Designing a minibinder against bacterial UDP-glucose 4-epimerase

The target was a bacterial UDP-glucose 4-epimerase, with this sequence: MPKTEDMLPKPLSPYAVSKLAAEKYCQVFTRLYGLETVALRYFNVFGPRQDPTSQYSAVIPKFISAIQKDKSPVVFGDGEQSRDFTHVENVVEANLLACERGFEELSGEVFNIACGKRITINKLIRAVNEVLGKAVKPVYADPRPGDVKHSLANIGKARQFLGYEAKVDFYRGIRRVIEDMNAQTESGEASHG

The starting design was this minibinder: VIDVDDYDDLLDFFSPALNDDDDDDDYAVTFIFYDKDDDGDDYAYLYVPSPGGRTSVARLRRR

Modelled complex:
């Protein structure tokens, strides 16, 4: 059920195929030429300074923006779909750990970097409301075709070989995104000098 | 290629590089390559591809 690194990926786009090909090239070059390489996979990354108005923007910045404006976020489905939302600080930590480890332990390897926990869209909305001190209710629309119901990563390999732990859990990550957003707003109003 | 020295530099590097939602049953990825320069300094090169063919690259000195 949780995705592991040795499961067969099912790429659905040319971009997804190119990433898988690059993983395989890294592994082959390690085997044949001793090239020291590591690949880190990330799932549903979120962090500060996301643009909620971008048409490619993820749900977290869109929901934060809507709830701040007292506007109902739109949920496609019943809101019980779930994702492994991963705060970008966990990504930074994983990269630092990979850079500190030795060649013989890591080279040619692929690691899932995530929180390793499912968060439903309904829980996401409750968390954002709680941090903002709001009670904005979502509106529910029909599911989009092809939407995945649940997505979860197994981080056991990264824990074992990198010493990786998701130090910033989902709820702390949400607070940090909102705190960073508020600090930037206050700085922009106060002075530019 | 962007030189990065610490946690905050990496945070700034990754925040824009990984903020796109890629919901096509796929994942974002970093490829790390290790190399020494002519002076014997160890570097890690962090390659972050994104949709549309752009790749963000950072260089971090290893300890």
């Amino acid at each position: 059920m949780p995705k592991t690194e040795d499961m067969l990926p099912k790429p659905l786009s040319p971009y997804a195929v190119s990433k898988l090909a690059a993983e395989k090239y890294c592994q082959v070059f390690t085997r044949l030429y001793g090239l020291e390489t590591v690949a880190l996979r990330y799932f549903n990354v979120f962090g500060p300074r996301q643009d909620p108005t971008s048409q490619y923007s993820a749900v977290i910045p869109k929901f934060i923006s809507a709830i701040q404006k007292d506007k109902s976020p739109v949920v496609f489905g019943d809101g019980e779909q779930s994702r492994d939302f991963t705060h970008v600080e966990n990504v930074v930590e994983a990269n630092l750990l990979a850079c500190e480890r030795g060649f013989e332990e890591l080279s040619g390897e692929v690691f899932n970097i995530a929180c390793g926990k499912r968060i439903t869209i309904n829980k996401l909305i409750r968390a954002v409301n709680e941090v903002l001190g709001k009670a904005v209710k979502p509106v529910y629309a029909d599911p989009r075709p092809g939407d995945v119901k649940h997505s979860l990563a197994n981080i056991g390999k990264a824990r074992q070989f990198l010493g990786y732990e998701a130090k910033v859990d989902f709820y702390r990550g949400i607070r940090r995104v909102i705190e960073d957003m508020n600090a930037q707003t206050e700085s922009g109003e106060a002075s530019h000098g | 290629v962007i030189d990065v020295d610490d946690y905050d530099d990496l945070l700034d590097f990754f925040s824009p590089a990984l903020n796109d939602d890629d919901d096509d049953d796929d994942y974002a990825v970093t490829f790390i390559f290790y190399d020494k320069d002519d002076d014997g300094d160890d570097y890690a090169y962090l390659y972050v591809p994104s949709p549309g063919g752009r790749t963000s690259v950072a260089r971090l000195r290893r300890r």

All structures and binding effects described here were computed, and none were measured.

We begin with Asp12Gly+Asp25Glu+Phe31Leu+Leu60Ala, which reduced predicted binding relative to the starting design. Asp12, in the binder's helix, had formed a salt bridge with target Arg49, which glycine cannot do. On the binder's first strand, Leu31 lost the contact with target Ala39. Glu25 kept the salt bridge to target Lys3, and Ala60 still touched target Cys99. The lost charge pair and smaller side chain at 31 were plausible costs, though neither was isolated.

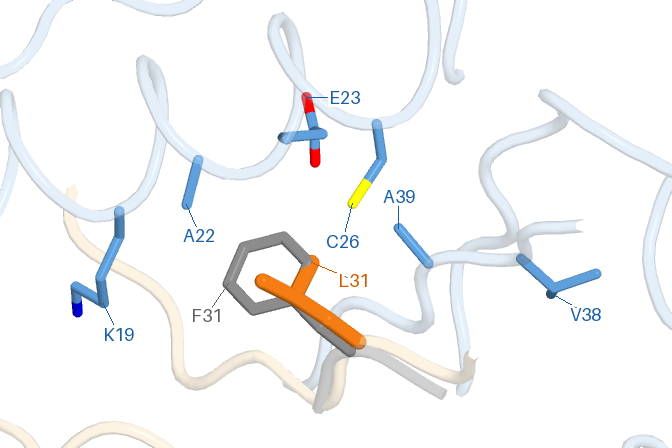
Phe31Leu near target Ala22, Glu23, Cys26 and Ala39, with the old side chain gray, the new one orange and target residues blue. Only one of the repeated predictions is pictured each time, with dashes for its possible hydrogen bonds; a bond that most other predictions lack is treated as absent in the text.

With Ser15Leu+Asn19Gln+Val29Trp+Thr30Phe, predicted binding was greatly reduced. The binder could not be placed reliably, so there were no new contacts to read. Binder Val29 had rested against target Lys19, and Thr30 had hydrogen-bonded to target Tyr42. Two bulky rings may have crowded this strand, and phenylalanine could not supply threonine's side-chain hydrogen bond.

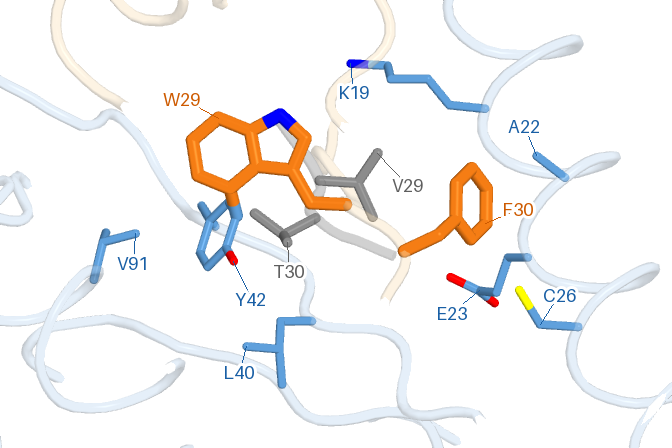
Thr30Phe and Val29Trp, with target Lys19, Glu23, Leu40 and Tyr42.

Phe33Val improved predicted binding and became the best design so far. On the binder's first strand, phenylalanine had touched target Cys26, Leu35 and Thr37, whereas valine kept only Leu35. The contacts did not explain the gain, although valine's preference for strands may have helped.

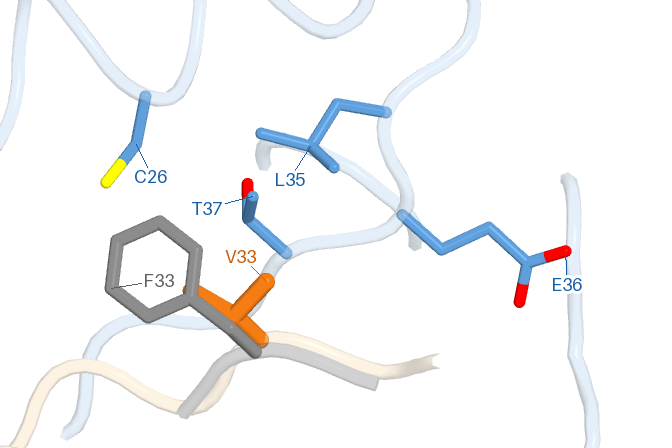
Phe33Val beside target Cys26, Leu35 and Thr37.

Asp21His+Val29Leu+Phe31Ile+Tyr34Phe left predicted binding about the same and was not kept. Binder His21, in a loop, lost target Ala58. Along the strand, Leu29 added target Glu23, while Ile31 gave up target Lys19 and Glu23. Lacking a hydroxyl, binder Phe34 lost the hydrogen bond to the backbone of target Ala98 and lay against target Cys99 and Phe103. Gains and losses may have cancelled.

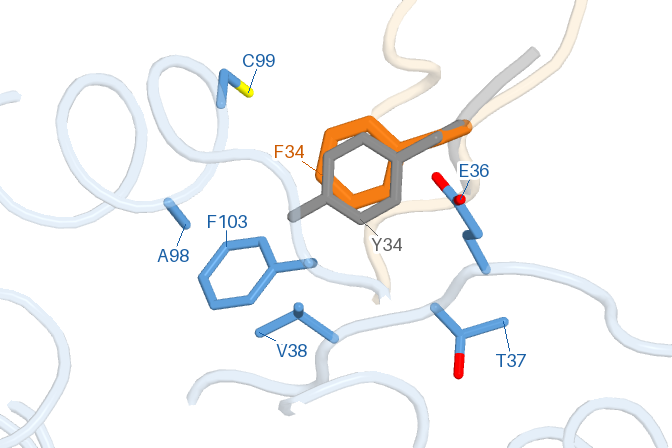
Tyr34Phe among target Glu36, Val38, Ala98, Cys99 and Phe103.

Predicted binding was also essentially unchanged by Asp26Glu, and the best design so far stayed as it was. The longer acid in this binder loop traded a salt bridge with target Lys19 for a hydrogen bond to target Ser13, apparently an even exchange.

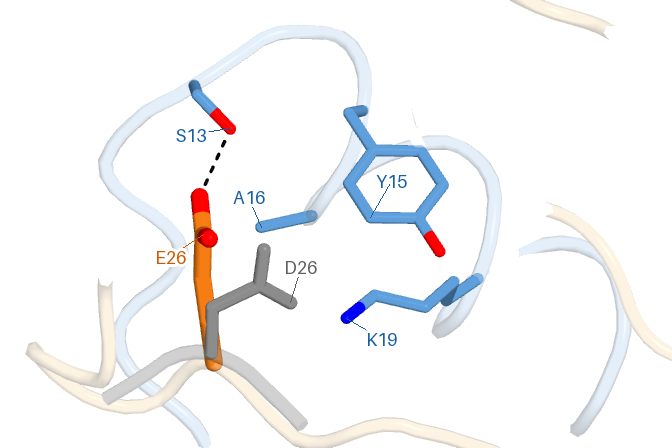
Asp26Glu with target Ser13, Ala16 and Lys19.

Phe31Ile on its own was expected to reduce affinity. Isoleucine still touched target Ala22, Glu23, Cys26 and Ala39 but missed Lys19, and binder Arg62 lost its hydrogen bond to the backbone of target Arg101. The broad ring probably covered this patch better, though the earlier neutral combination suggested that other changes could offset its loss.

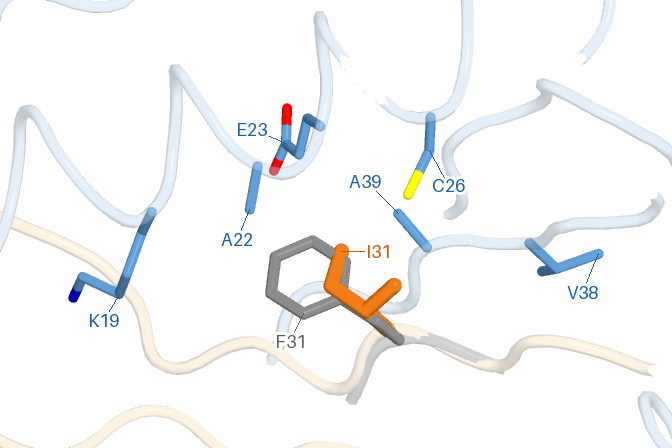
Phe31Ile facing target Lys19, Ala22, Glu23, Cys26 and Ala39.

For Leu10Val+Arg62Tyr, predicted binding fell sharply. Shortening residue 10 in the binder's helix removed its contact with target Leu96, and binder Tyr7 and Leu11 both lost target Val92. Near the binder's end, Arg62 had hydrogen-bonded to the backbone of target Cys99 and Arg101, whereas tyrosine bonded to that of Glu100. Two separate anchors seemed to have been disturbed at once.

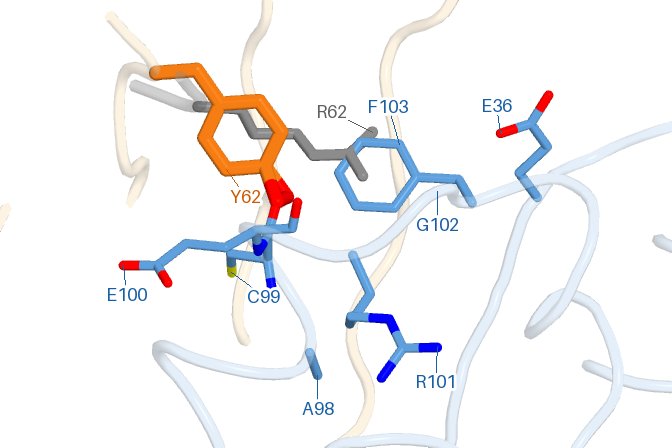
Arg62Tyr near target Cys99, Glu100 and Arg101.

Pro16Val+Asn19Tyr made no real difference to predicted binding and was set aside. Binder Pro16 had only grazed target Arg49, and valine found no lasting partner. Binder Tyr19, like the asparagine before it, merely brushed target Tyr56. The added hydrophobic surface apparently had little to lie against.

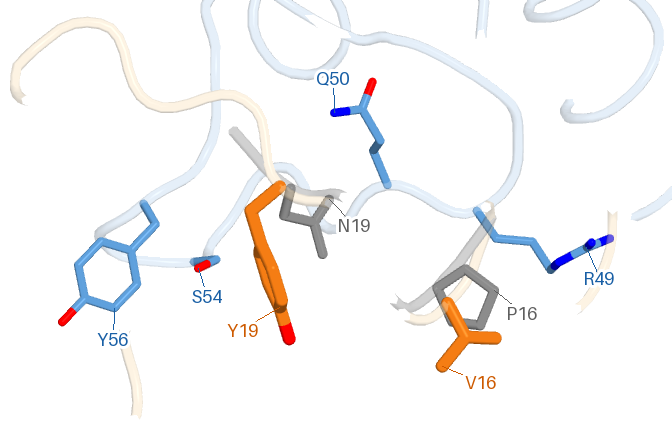
Asn19Tyr and Pro16Val, with target Arg49, Gln50 and Tyr56.

The next candidate, Arg62Asp+Arg63Lys, reduced predicted binding. Neither new residue at the binder's tail held on to the target, and binder Tyr34 lost its hydrogen bond to target Ala98. Aspartate is short and cannot donate hydrogen bonds to backbone carbonyls as arginine does, which was a likely cost. A new salt bridge from binder Lys36 to target Glu36 evidently did not compensate.

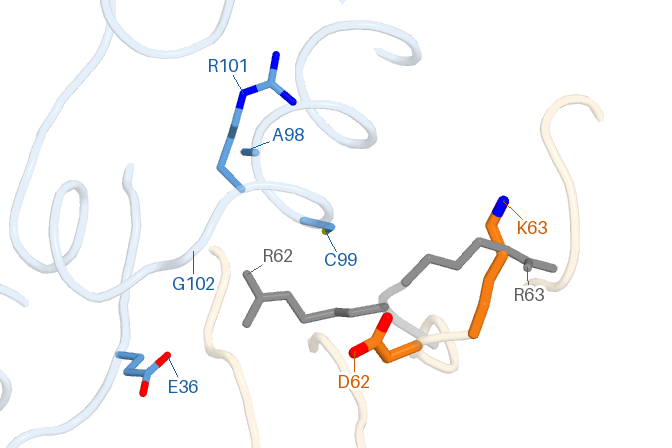
Arg62Asp and Arg63Lys near target Glu36, Cys99 and Arg101.

With Val33Ala+Tyr34Phe, predicted binding held steady, and the pair was not adopted. Binder Ala33 no longer reached target Leu35. Binder Phe34 again exchanged the Ala98 hydrogen bond for contact with target Cys99, while keeping its backbone pairing with target Glu36. This end of the strand seemed tolerant of smaller side chains.

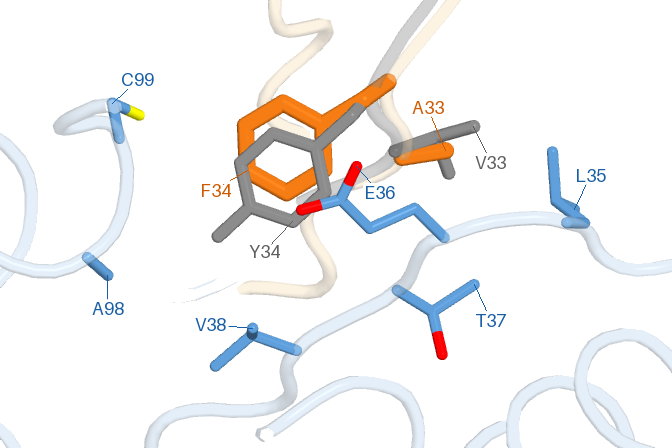
Tyr34Phe and Val33Ala, with target Leu35, Glu36, Ala98 and Cys99.

Asp20Thr+Ala28Trp was expected to reduce affinity. Binder residue 20 had no stable target contact in either form. Trp28, on the first strand, kept the backbone pairing with target Tyr42 and reached target Val45. Meanwhile binder Leu18 left target Tyr42 and Val91 for Phe46, Gly47 and Gln50. The large ring may have displaced it, although Leu18 had shifted similarly in candidates that retained Ala28.

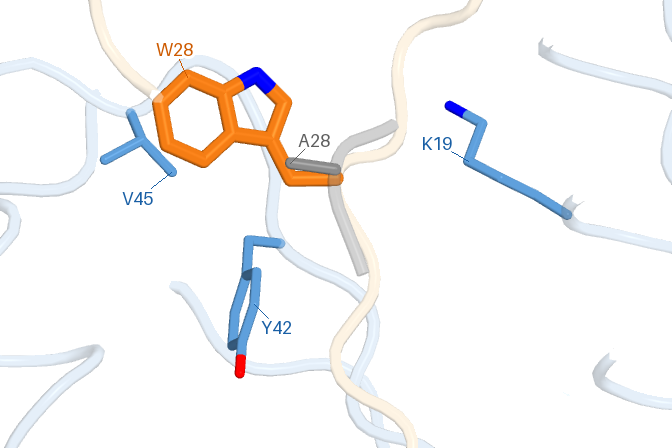
Ala28Trp beside target Tyr42 and Val45.

Predicted binding was reduced by Leu10Thr+Leu11Glu+Asp21Asn+Asp24Asn. The binder's two helix leucines had covered target Val92, with Leu10 also reaching Leu96. Threonine made only glancing contact, Glu11 put a negative charge beside target Glu89, and binder Tyr7 lost its hydrogen bond to that same residue. In the binder's loop, Asn21 lost target Tyr56 and Asn24 stayed peripheral. Poorer hydrophobic cover and charge repulsion were the likeliest causes.

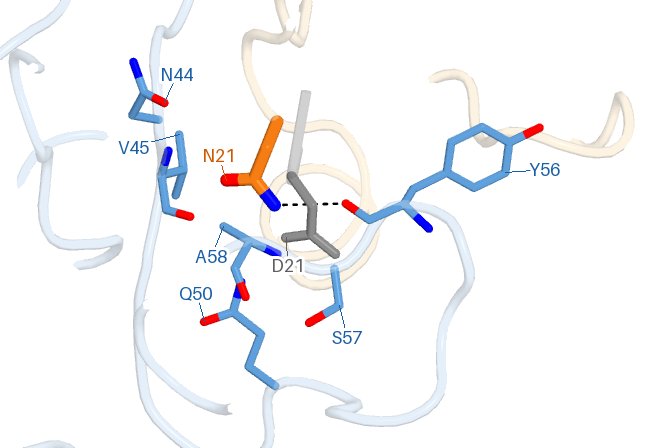
Asp21Asn with target Gln50, Tyr56 and Ala58.

Asp23Gln left predicted binding unchanged and was not carried forward. This binder loop residue had made no persistent contact, whereas glutamine lay against target Arg144 and Asp147 and hydrogen-bonded to the backbone of target Pro145 and Val148. Ordering a flexible loop may have cost as much as these contacts gave.

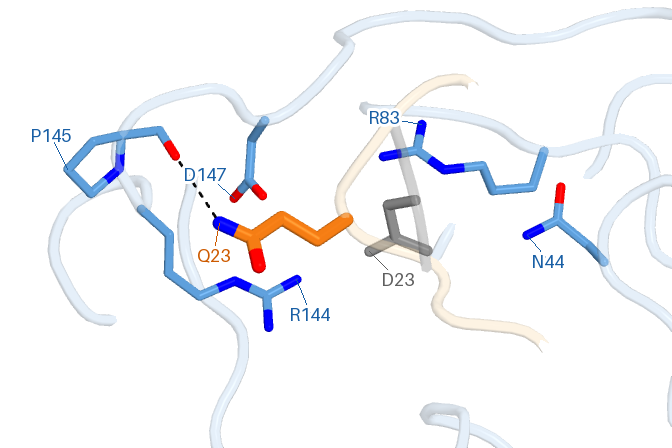
Asp23Gln near target Arg144, Pro145 and Asp147.

Pro16Asp+Tyr34Phe was expected to enhance affinity, and it became the best design so far. Asp16, in the binder's helix, formed a salt bridge with target Arg49, which proline had hardly reached. Binder Phe34 once more left target Ala98 for Cys99. Since Tyr34Phe had appeared in neutral combinations, the new charge pair was an attractive explanation, but Pro16Asp was never tried alone.

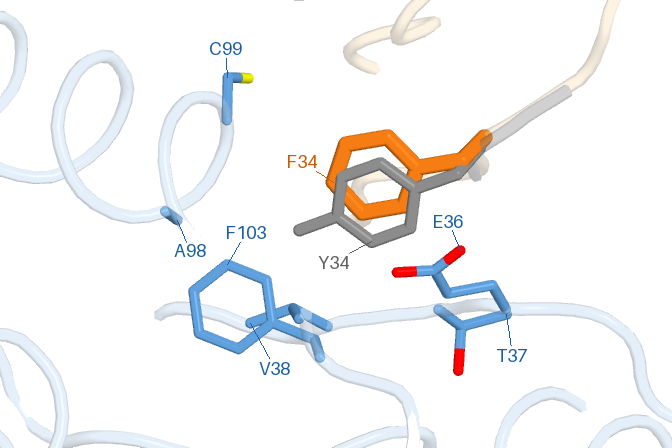
Tyr34Phe with target Glu36, Ala98 and Cys99.

Asp26Glu+Val29Leu+Thr30Glu+Ser50Arg improved predicted binding further, and all four changes were kept. On the binder's first strand, Glu30 preserved the backbone pairing with target Leu40 and the hydrogen bond to target Tyr42, and added one to target Asn95. Leu29 reached target Glu23 as well as Lys19. Binder Glu26 and Arg50 only skimmed the target. The longer reach at 29 and 30 may have helped, though neither change was isolated.

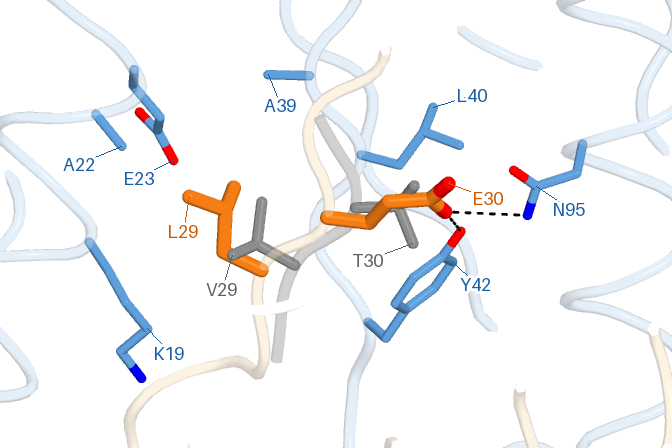
Thr30Glu and Val29Leu, with target Lys19, Glu23, Leu40, Tyr42 and Asn95.

That candidate was the best overall, with a confidently modelled interface and predicted binding far better than at the start. It carried Pro16Asp+Asp26Glu+Val29Leu+Thr30Glu+Phe33Val+Tyr34Phe+Ser50Arg.

Its sequence was: VIDVDDYDDLLDFFSDALNDDDDDDEYALEFIVFDKDDDGDDYAYLYVPRPGGRTSVARLRRR

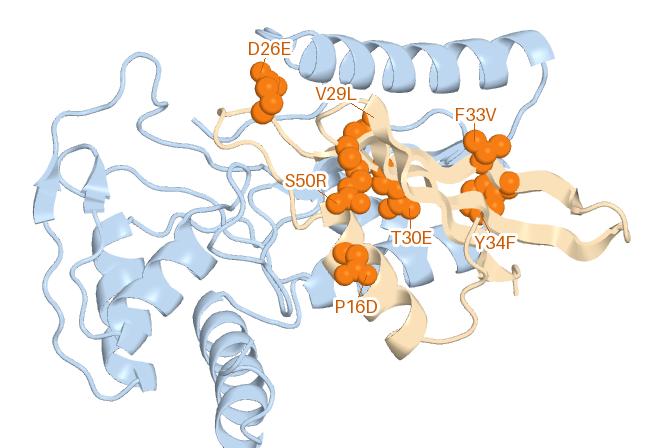
The final complex, with the target pale blue, the binder pale orange and side chains that differ from the start as orange spheres.

So what did this target want? The predictions favored a binder strand pairing through residues 28, 30, 32 and 34 with target Tyr42, Leu40, Val38 and Glu36. Along it, they favored a small residue at 28, leucine at 29, a hydrogen-bonding side chain at 30, phenylalanine at 31 and valine at 33, with either phenylalanine or tyrosine at 34.

In the binder's helix, they favored hydrophobic Leu10, Leu11, Phe14 and Leu18 over target Val91, Val92, Leu96 and Tyr42, with Tyr7 bonding to target Glu89 and an acid facing target Arg49. Asp12 supplied that charge pair in the final model, where the Asp16 bridge was no longer evident. Binder Arg62 also seemed worth keeping, and it ended in a salt bridge with target Glu36.

The changes to avoid, mostly judged from combinations, were bulky rings at binder positions 28 to 30, smaller or polar residues at 10 and 11, an acid beside target Glu89, and replacement of Arg62. Extra contacts from the binder's acidic loop brought no predicted gain on their own.